Student: One helical glutamate on the target, the ATP-dependent Clp protease adapter protein ClpS from Pseudomonadota, is touched by both chains of this antibody Fv.

The target sequence is: MTDERERDWPGSDYLVAPSKPELKQPPKYRVIMLNDDYTPMEFVVEVLEKLFDMGRERATRTMLQVHTEGSALCGIFTYEIAEAKVEQVNSYAQHHGHPLQCTMEQE

The starting Fv is: VH: QVQLVQSGAEVKKPGSSVKVSCKASGGSISKAPINWVRQAPGQGLEWMGGIFLFLDTINYAQKFQGRVTITADKSTSTAYMELSSLRSEDTAVYYCARGVDWVGGTFTSMGVWGQGTTVTVSS VL: QSVLTQPPSASGTPGQRVTISCSGSSSNIGKEKVNWYQQLPGTAPKLLIYDNDIRPSGVPDRFSGSKSGTSASLAISGLQSEDEADYYCAAWDSSLDAAVFGGGIKLTVL

The two are predicted to dock like this:
């Protein structure tokens, strides 16, 4: 990079960028809820309804998938939204004394 | 393979009650909701309520709240629907219907249906 | 009045493709999966499509479902005389806390 900061912010076009920028879709991330043996099923449904804006039947189905298959997809988001959802679930569960967790992975 | 067999047809007087049974064989009654759906002559399907024993939940359609009671006996694999204060407009075929085990276990994905129970309400 | 709206009837000829519509709202189809039932005369309903577009085992692949926004569609390709039946859409409604059905549509095969 040059001494003159045409690039005074990280991770942007002071880097050697193409002369004509591409329009790219941001990468998407899966937010995945993990089963445990201690979190009440009704709490899981509440989390899915409240934090993932699911209807009651979708939330119940997702909870049952966590129970029977060990994990379930809760949604697909951009990186920043996925990270916020994971933090919200994990913090909300911890506040209520439950070990429920979500993780995220790139789609 | 789950099958649902319902109790037989009934003729009732206005103001009385009816209790329809729904016996499941070939699978658990606790791993999916059991719904009750009725159909008056020449009319469409009408959801009355359902029970999901695994979640210990019962839901009733608002129209029937206070008149319908849904119960289940896990030891006999039998669900029941009791409708009280019968009127002539309660004349219908009453179906029980079961969701798919676990992952498909929602009230609205009713994969298995009983044969229906005709209830006639007349003076 | 049904919470989910379907036209009262439709018709087609053998071999045709027909599409059956179902209109709902944000409290039902907008938030929840749609299921479809076929009812042949004098019989109990049969689950035809669940979760918007999934066929149970034994349902021919000429039946397909789709959902867009607050509306859903059932398509039948290669229409056959045995497809003459009543068809119902269904979904959960979060404002009513209940399952809701469409009014049903009578499909006639001419």
């Amino acid at each position: 990079m040059t001494d003159e900061r045409e690039r005074d912010w990280p991770g942007s076009d002071y880097l050697v960028a193409p002369s004509k920028p591409e329009l790219k879709q941001p990468p998407k991330y899966r937010v995945i809820m993990l089963n445990d043996d201690y979190t009440p099923m009704e709490f899981v449904v509440e989390v899915l309804e409240k934090l993932f804006d699911m209807g009651r039947e979708r939330a119940t189905r997702t909870m049952l998938q966590v129970h029977t298959e060990g994990s379930a997809l809760c949604g697909i988001f951009t990186y920043e939204i996925a990270e916020a959802k994971v933090e919200q679930v994990n913090s909300y569960a911890q506040h209520h004394g439950h070990p429920l967790q979500c993780t995220m992975e790139q789609e | 393979q789950v099958q649902l067999v319902q109790s037989g047809a009934e003729v009732k007087k206005p103001g009385s009650s009816v209790k329809v049974s729904c016996k499941a064989s070939g699978g658990s009654i606790s791993k999916a909701p059991i719904n009750w759906v009725r159909q008056a002559p020449g009319q469409g399907l009408e959801w009355m309520g359902g029970i999901f024993l695994f979640l210990d939940t019962i839901n009733y359609a608002q129209k029937f709240q206070g008149r319908v009671t849904i119960t289940a006996d896990k030891s006999t694999s039998t669900a029941y629907m009791e409708l009280s204060s019968l009127r002539s407009e309660d004349t219908a075929v009453y179906y029980c219907a079961r969701g798919v085990d676990w992952v498909g276990g929602t009230f609205t994905s009713m994969g298995v249906w009983g044969q229906g129970t005709t209830v006639t309400v007349s003076s | 009045q049904s919470v989910l709206t379907q036209p009262p009837s439709a018709s087609g000829t053998p071999g045709q493709r027909v599409t059956i519509s179902c209109s709902g709202s944000s409290s039902n189809i907008g938030k929840e999966k749609v299921n479809w039932y076929q009812q042949l005369p004098g019989t109990a309903p049969k689950l035809l499509i669940y979760d918007n577009d999934i066929r149970p085992s034994g349902v021919p692949d000429r039946f397909s479902g789709s959902k867009s926004g607050t509306s859903a569609s059932l398509a039948i390709s290669g229409l056959q005389s045995e497809d003459e039946a009543d068809y119902y859409c269904a979904a959960w409604d979060s404002s009513l806390d209940a399952a809701v059905f469409g009014g049903g549509i009578k499909l006639t095969v001419l």

What surrounds that glutamate?

Tutor: All structures here are computed, and each edit's effect is inferred from a model's assessment of the interface, not measured. The glutamate is target E57, numbering sequentially along each chain instead of by an antibody scheme. Heavy T106, F107 and T108 in CDR-H3 hydrogen-bond to it, while light E32 and W92 rest against it. Nearby, heavy F52, F54, L55 and W102 cover a largely nonpolar patch formed by target M41, M63, L64, H67 and T68.

Student: With that as the parent sequence, what does heavy F107L do?

Tutor: The variant ranks lower. Heavy F107 lies against target E57 and bonds to it through the backbone. Leucine has the same backbone groups, so the ring may help support the loop, but the variant has no reliable pose to confirm this.

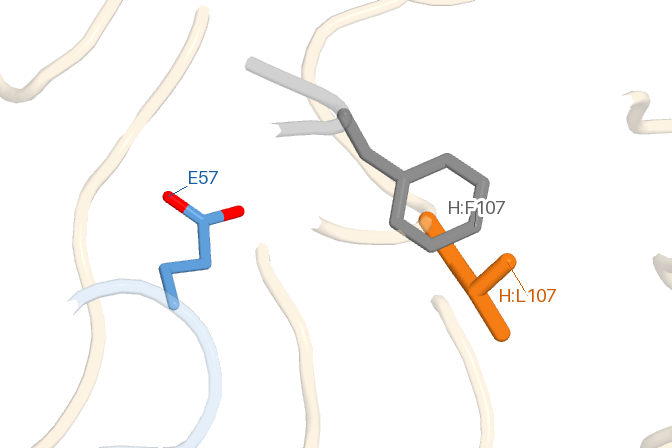
Heavy F107L is shown beside target E57, with the old side chain gray, the new one orange and the target blue. In every panel, a dashed line is a polar contact in that particular model; the text goes by what most predictions agree on, which may be fewer bonds.

Student: What about heavy W102N + heavy T106H + light W92H?

Tutor: Predicted affinity is lower. In the parent sequence, heavy W102 covers target L64, H67 and T68, heavy T106 hydrogen-bonds to target E57, and light W92 meets target R56 and E57. Giving up two broad rings plausibly costs packing, though the new contacts are uncertain and no single edit can be blamed.

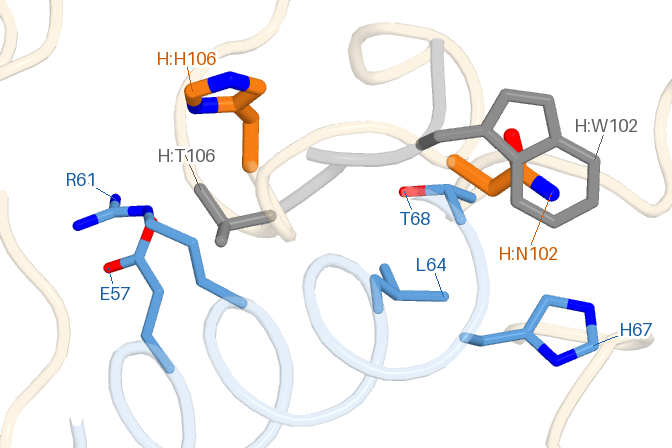
Heavy W102N + heavy T106H appear with target E57, R61, L64, H67 and T68.

Student: And heavy F52K + heavy S109L + light D97L?

Tutor: This is expected to be a weaker binder. Heavy F52 sits against target L64, whereas heavy S109 has no steady contact and light D97 only grazes target R56. A charged lysine may suit that leucine poorly, but the model cannot place this variant with confidence.

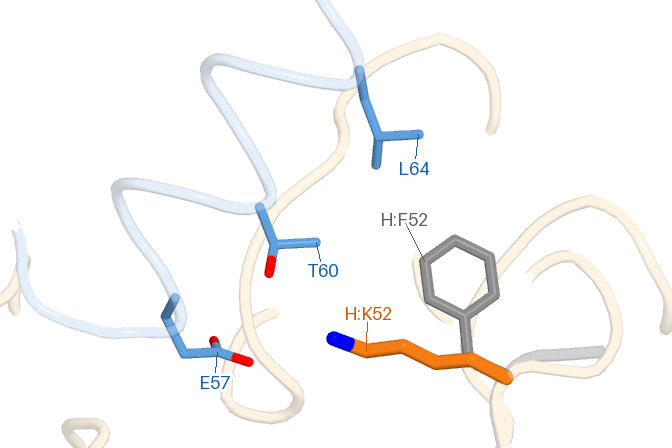
Heavy F52K is overlaid on the parent sequence's pose, near target E57, T60 and L64.

Student: How does heavy T57R fare?

Tutor: It ranks about the same, so the parent sequence stays. This CDR-H2 threonine has no lasting contact with the target. Arginine reaches far enough to hydrogen-bond to target T60, but also brings its positive charge near target R56, and the two effects may cancel.

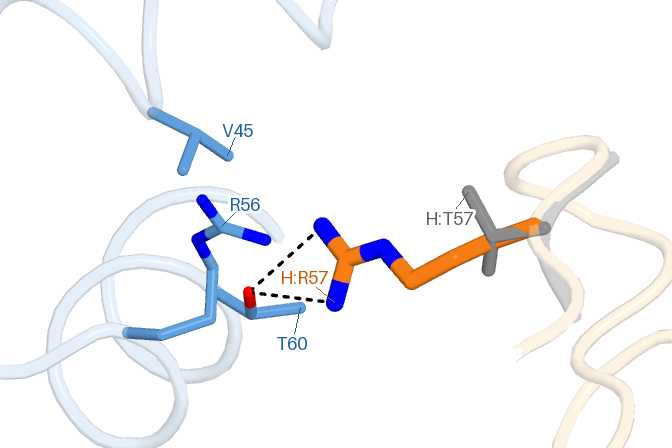
Heavy T57R is drawn with target V45, R56 and T60.

Student: What happens with heavy F54L + heavy T106L + heavy T108S?

Tutor: That variant ranks lower. Heavy F54 contacts target M41, L64 and H67, and both threonines hydrogen-bond to target E57. Leucine at heavy 106 has no hydroxyl to offer the carboxylate, which is one possible cause, although there is no dependable pose to check.

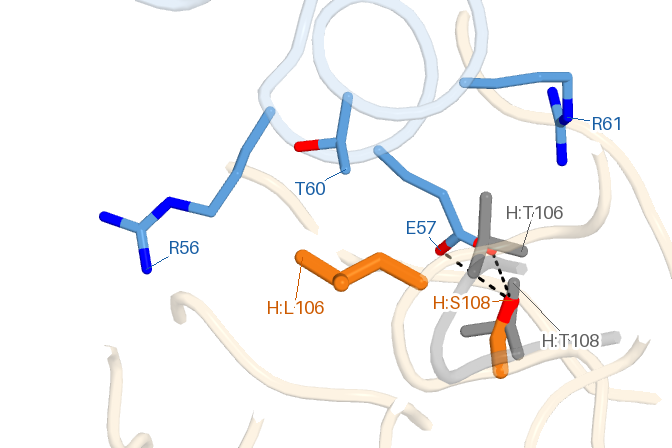
Heavy T106L + heavy T108S are shown with target R56, E57, T60 and R61.

Student: What about heavy V103P?

Tutor: Predicted affinity is essentially unchanged, and the edit is not kept. The CDR-H3 valine rests on target Q65, while proline just brushes target R61. The loop seems to tolerate a more rigid residue here without profiting from it.

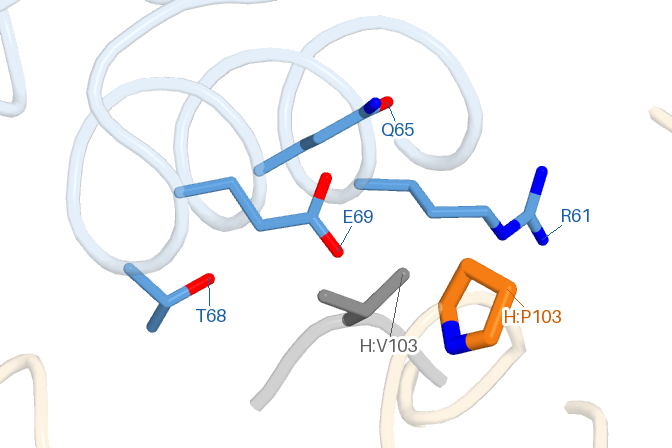
Heavy V103P appears with target R61, Q65, T68 and E69.

Student: And heavy F54L + light K33I + light S94N?

Tutor: This is expected to be a much stronger binder, and it becomes the parent sequence. Neither light position had a steady contact before. Now light N94 in CDR-L3 hydrogen-bonds to the backbone of target R56, and light I33 in CDR-L1 grazes target R61, against which light D51 gains packing. Heavy L54 keeps only a faint touch on target L64, less than phenylalanine had. The amide's longer reach and the removal of a positive charge near target R61 could both help, but their effects are not separated.

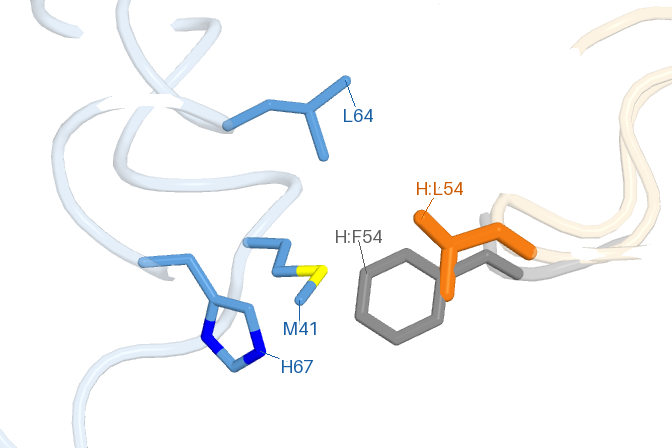
Heavy F54L is drawn with target M41, L64 and H67.

Student: What does heavy T57R do in this parent sequence?

Tutor: It ranks higher and is carried forward. Where threonine made no steady contact, arginine forms salt bridges with target E42 and E57, plus the hydrogen bond to target T60. It remains near target R56, and heavy T108 loses its hydrogen bonds to target E57. The salt bridges, absent when this edit was neutral, probably tip the balance. An edit's value can depend on the sequence around it.

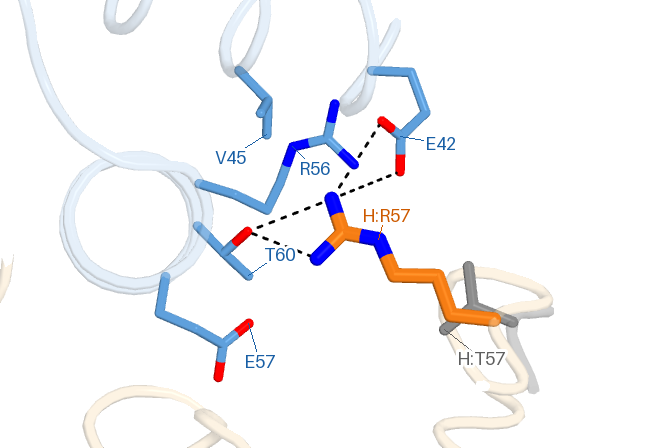
Heavy T57R is shown among target E42, V45, R56, E57 and T60.

Student: How about heavy L55I + heavy R57Y + heavy T108S?

Tutor: Predicted affinity is far lower. Tyrosine gives up both salt bridges and hardly reaches target R56. Heavy L55 was seated against target M41 and M63, whereas isoleucine, branching closer to the backbone, only skims that patch. Heavy S108 does gain hydrogen bonds to target E57, but apparently too little to offset these losses and reduced packing elsewhere.

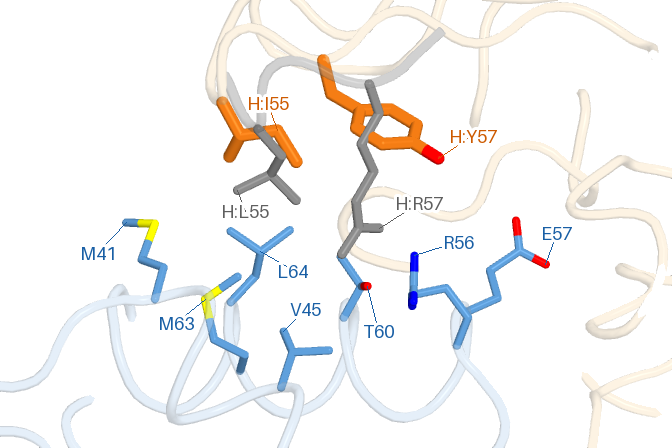
Heavy R57Y + heavy L55I appear with target M41, R56, E57, T60, M63 and L64.

Student: What of light K31H + light E32Y + light W92H?

Tutor: The variant ranks far lower. Light K31 forms a salt bridge with target D53, light E32 hydrogen-bonds to the backbone of target R56, E57 and R58, and light W92 lies against target E57. A carboxylate suits the exposed backbone NH groups at the start of a helix, and tyrosine is probably a poor substitute. That is an inference from the old contacts, since the new pose is unreliable.

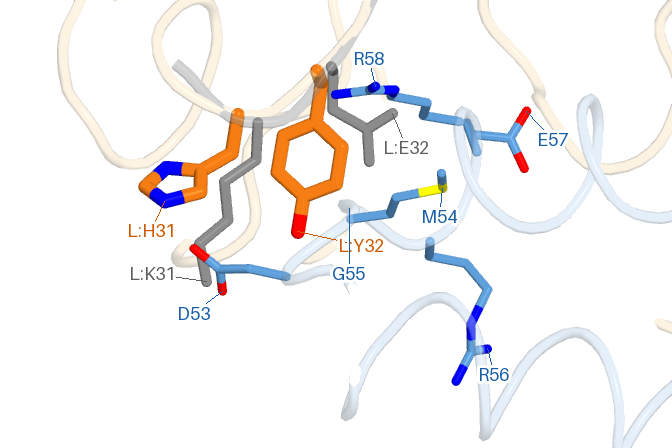
Light E32Y + light K31H are overlaid on the parent sequence's pose, beside target D53 through R58.

Student: And heavy V103P + light E32D?

Tutor: Predicted affinity is much higher, so both edits enter the parent sequence. Heavy V103 had been resting on target E69, and proline instead meets target L64 and Q65. Light D32 keeps glutamate's bonds to the target backbone with a shorter side chain. Elsewhere, heavy L54 gains packing on target M41 and heavy T106 a hydrogen bond to target E57, while losses include the salt bridge from heavy R57 to target E57. Aspartate may let the Fv settle more snugly, but proline alone was neutral only in a different sequence, so either edit could contribute.

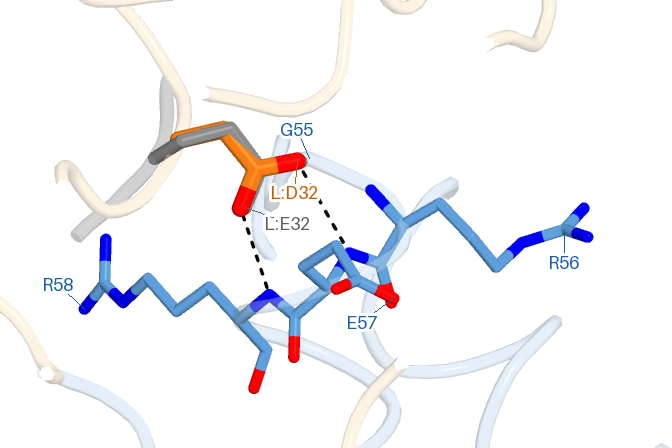
Light E32D is drawn with target G55, R56, E57 and R58.

Student: What follows from heavy T108S + light D32E?

Tutor: It is expected to be a weaker binder. Heavy T108 now bonds to target E57 through both backbone and side chain, and serine keeps only the backbone bond. Light E32 makes the same contacts as aspartate, but its neighbours light K31 and I33 lose packing on target G55 and E57, respectively. Either change could loosen the fit.

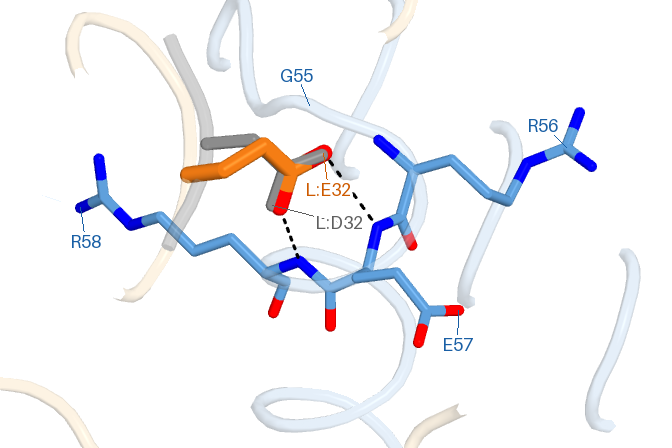
Light D32E appears beside target G55, R56, E57 and R58.

Student: How does heavy R57K + heavy P103L compare?

Tutor: It ranks much lower. Lysine loses arginine's salt bridge to target E42 and its packing against target R56, yet stays near that residue's positive charge. Leucine trades proline's seat on target L64 and Q65 for glancing contact with target R61 and T68. Preserving charge and nonpolar character seems insufficient when the shapes change.

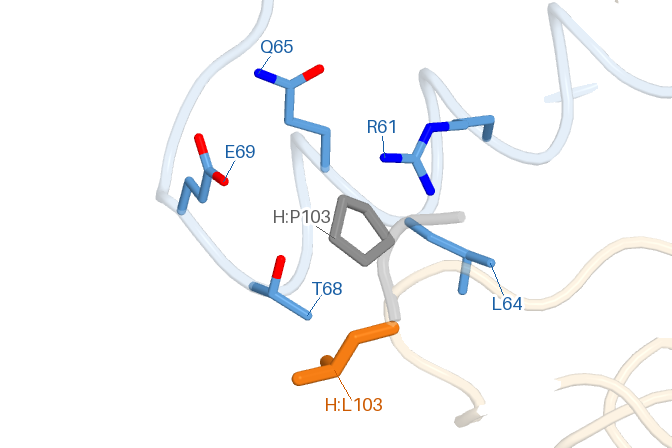
Heavy P103L is shown with target R61, L64, Q65, T68 and E69.

Student: What about heavy G104A + heavy T106D + light N94Y?

Tutor: A far weaker binder is expected. Heavy G104 grazes target R61, heavy T106 hydrogen-bonds to target E57 while touching target T60 and R61, and light N94 bonds to the backbone of target R56. Aspartate could repel target E57, and tyrosine lacks asparagine's amide, but without a trustworthy pose these explanations remain tentative.

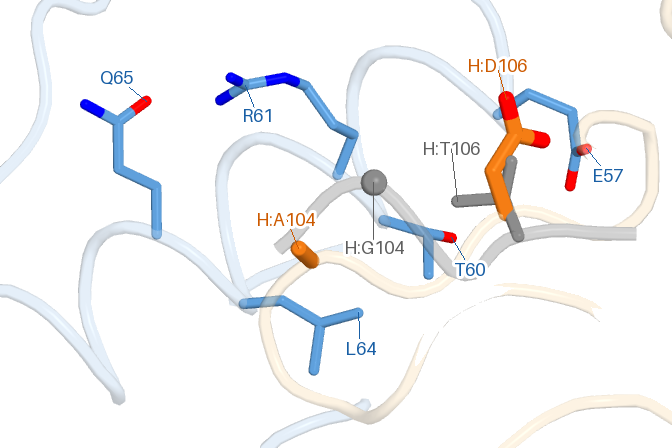
Heavy T106D + heavy G104A are overlaid on the parent sequence's pose, with target E57, T60, R61, L64 and Q65.

Student: And heavy L54H + heavy T108N?

Tutor: Predicted affinity is lower. Histidine contacts target M41 as leucine does, though a polar ring may suit methionine less well. Asparagine retains the backbone hydrogen bond to target E57 but loses the one from threonine's side chain. Heavy R57 gains contact with target T60, apparently without making up the difference.

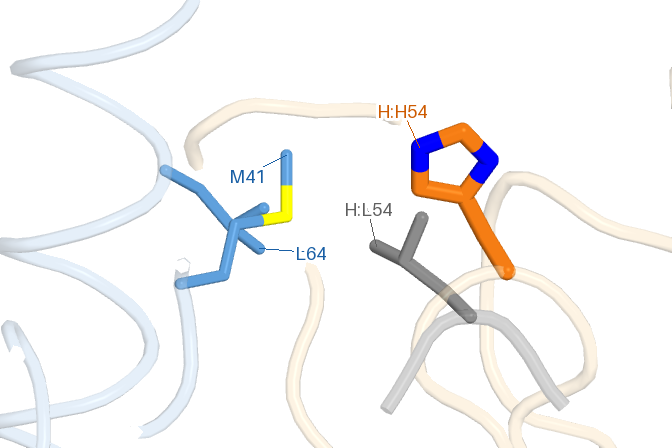
Heavy L54H is drawn with target M41 and L64.

Student: Which sequence ranks highest overall?

Tutor: The current parent sequence, which carries heavy F54L + T57R + V103P and light E32D + K33I + S94N. Its modelled interface is confident, and its predicted affinity is far higher than that of the starting Fv.

Its sequence is: VH: QVQLVQSGAEVKKPGSSVKVSCKASGGSISKAPINWVRQAPGQGLEWMGGIFLLLDRINYAQKFQGRVTITADKSTSTAYMELSSLRSEDTAVYYCARGVDWPGGTFTSMGVWGQGTTVTVSS VL: QSVLTQPPSASGTPGQRVTISCSGSSSNIGKDIVNWYQQLPGTAPKLLIYDNDIRPSGVPDRFSGSKSGTSASLAISGLQSEDEADYYCAAWDNSLDAAVFGGGIKLTVL

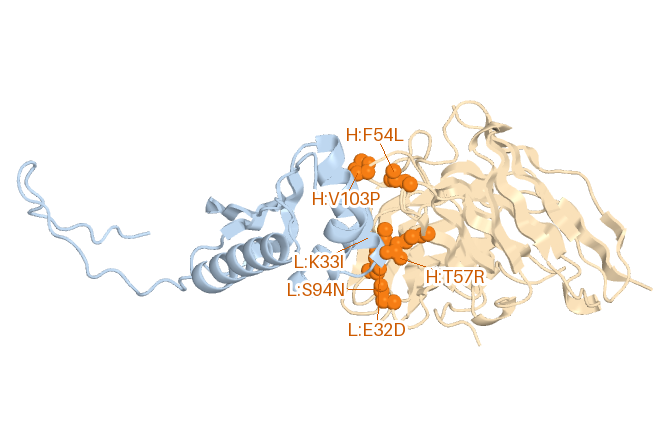
The whole final complex shows the target in pale blue and the binder in pale orange, with side chains that differ from the start as orange spheres.

Student: So what does this target want from a binder?

Tutor: The predictions favor surrounding target E57 with hydrogen-bond donors, namely threonines at heavy 106 and 108 and the backbone of heavy F107, with light I33 and W92 packed alongside. They favor a short carboxylate at light 32 and an amide at light 94 for the backbone around target R56. Complementary charges border this core: heavy R57 with target E42, light K31 with target D53, and light D51 with target R61. Nonpolar heavy L54, L55, W102 and P103 cover the patch around target M41, M63 and L64.

They disfavor leucine at heavy 107, and variants that replace those threonines, the two tryptophans, the heavy 57 arginine or the acid at light 32, even when the substitution looks conservative. Most of those edits come in groups, so the overall pattern is better supported than any single position's share.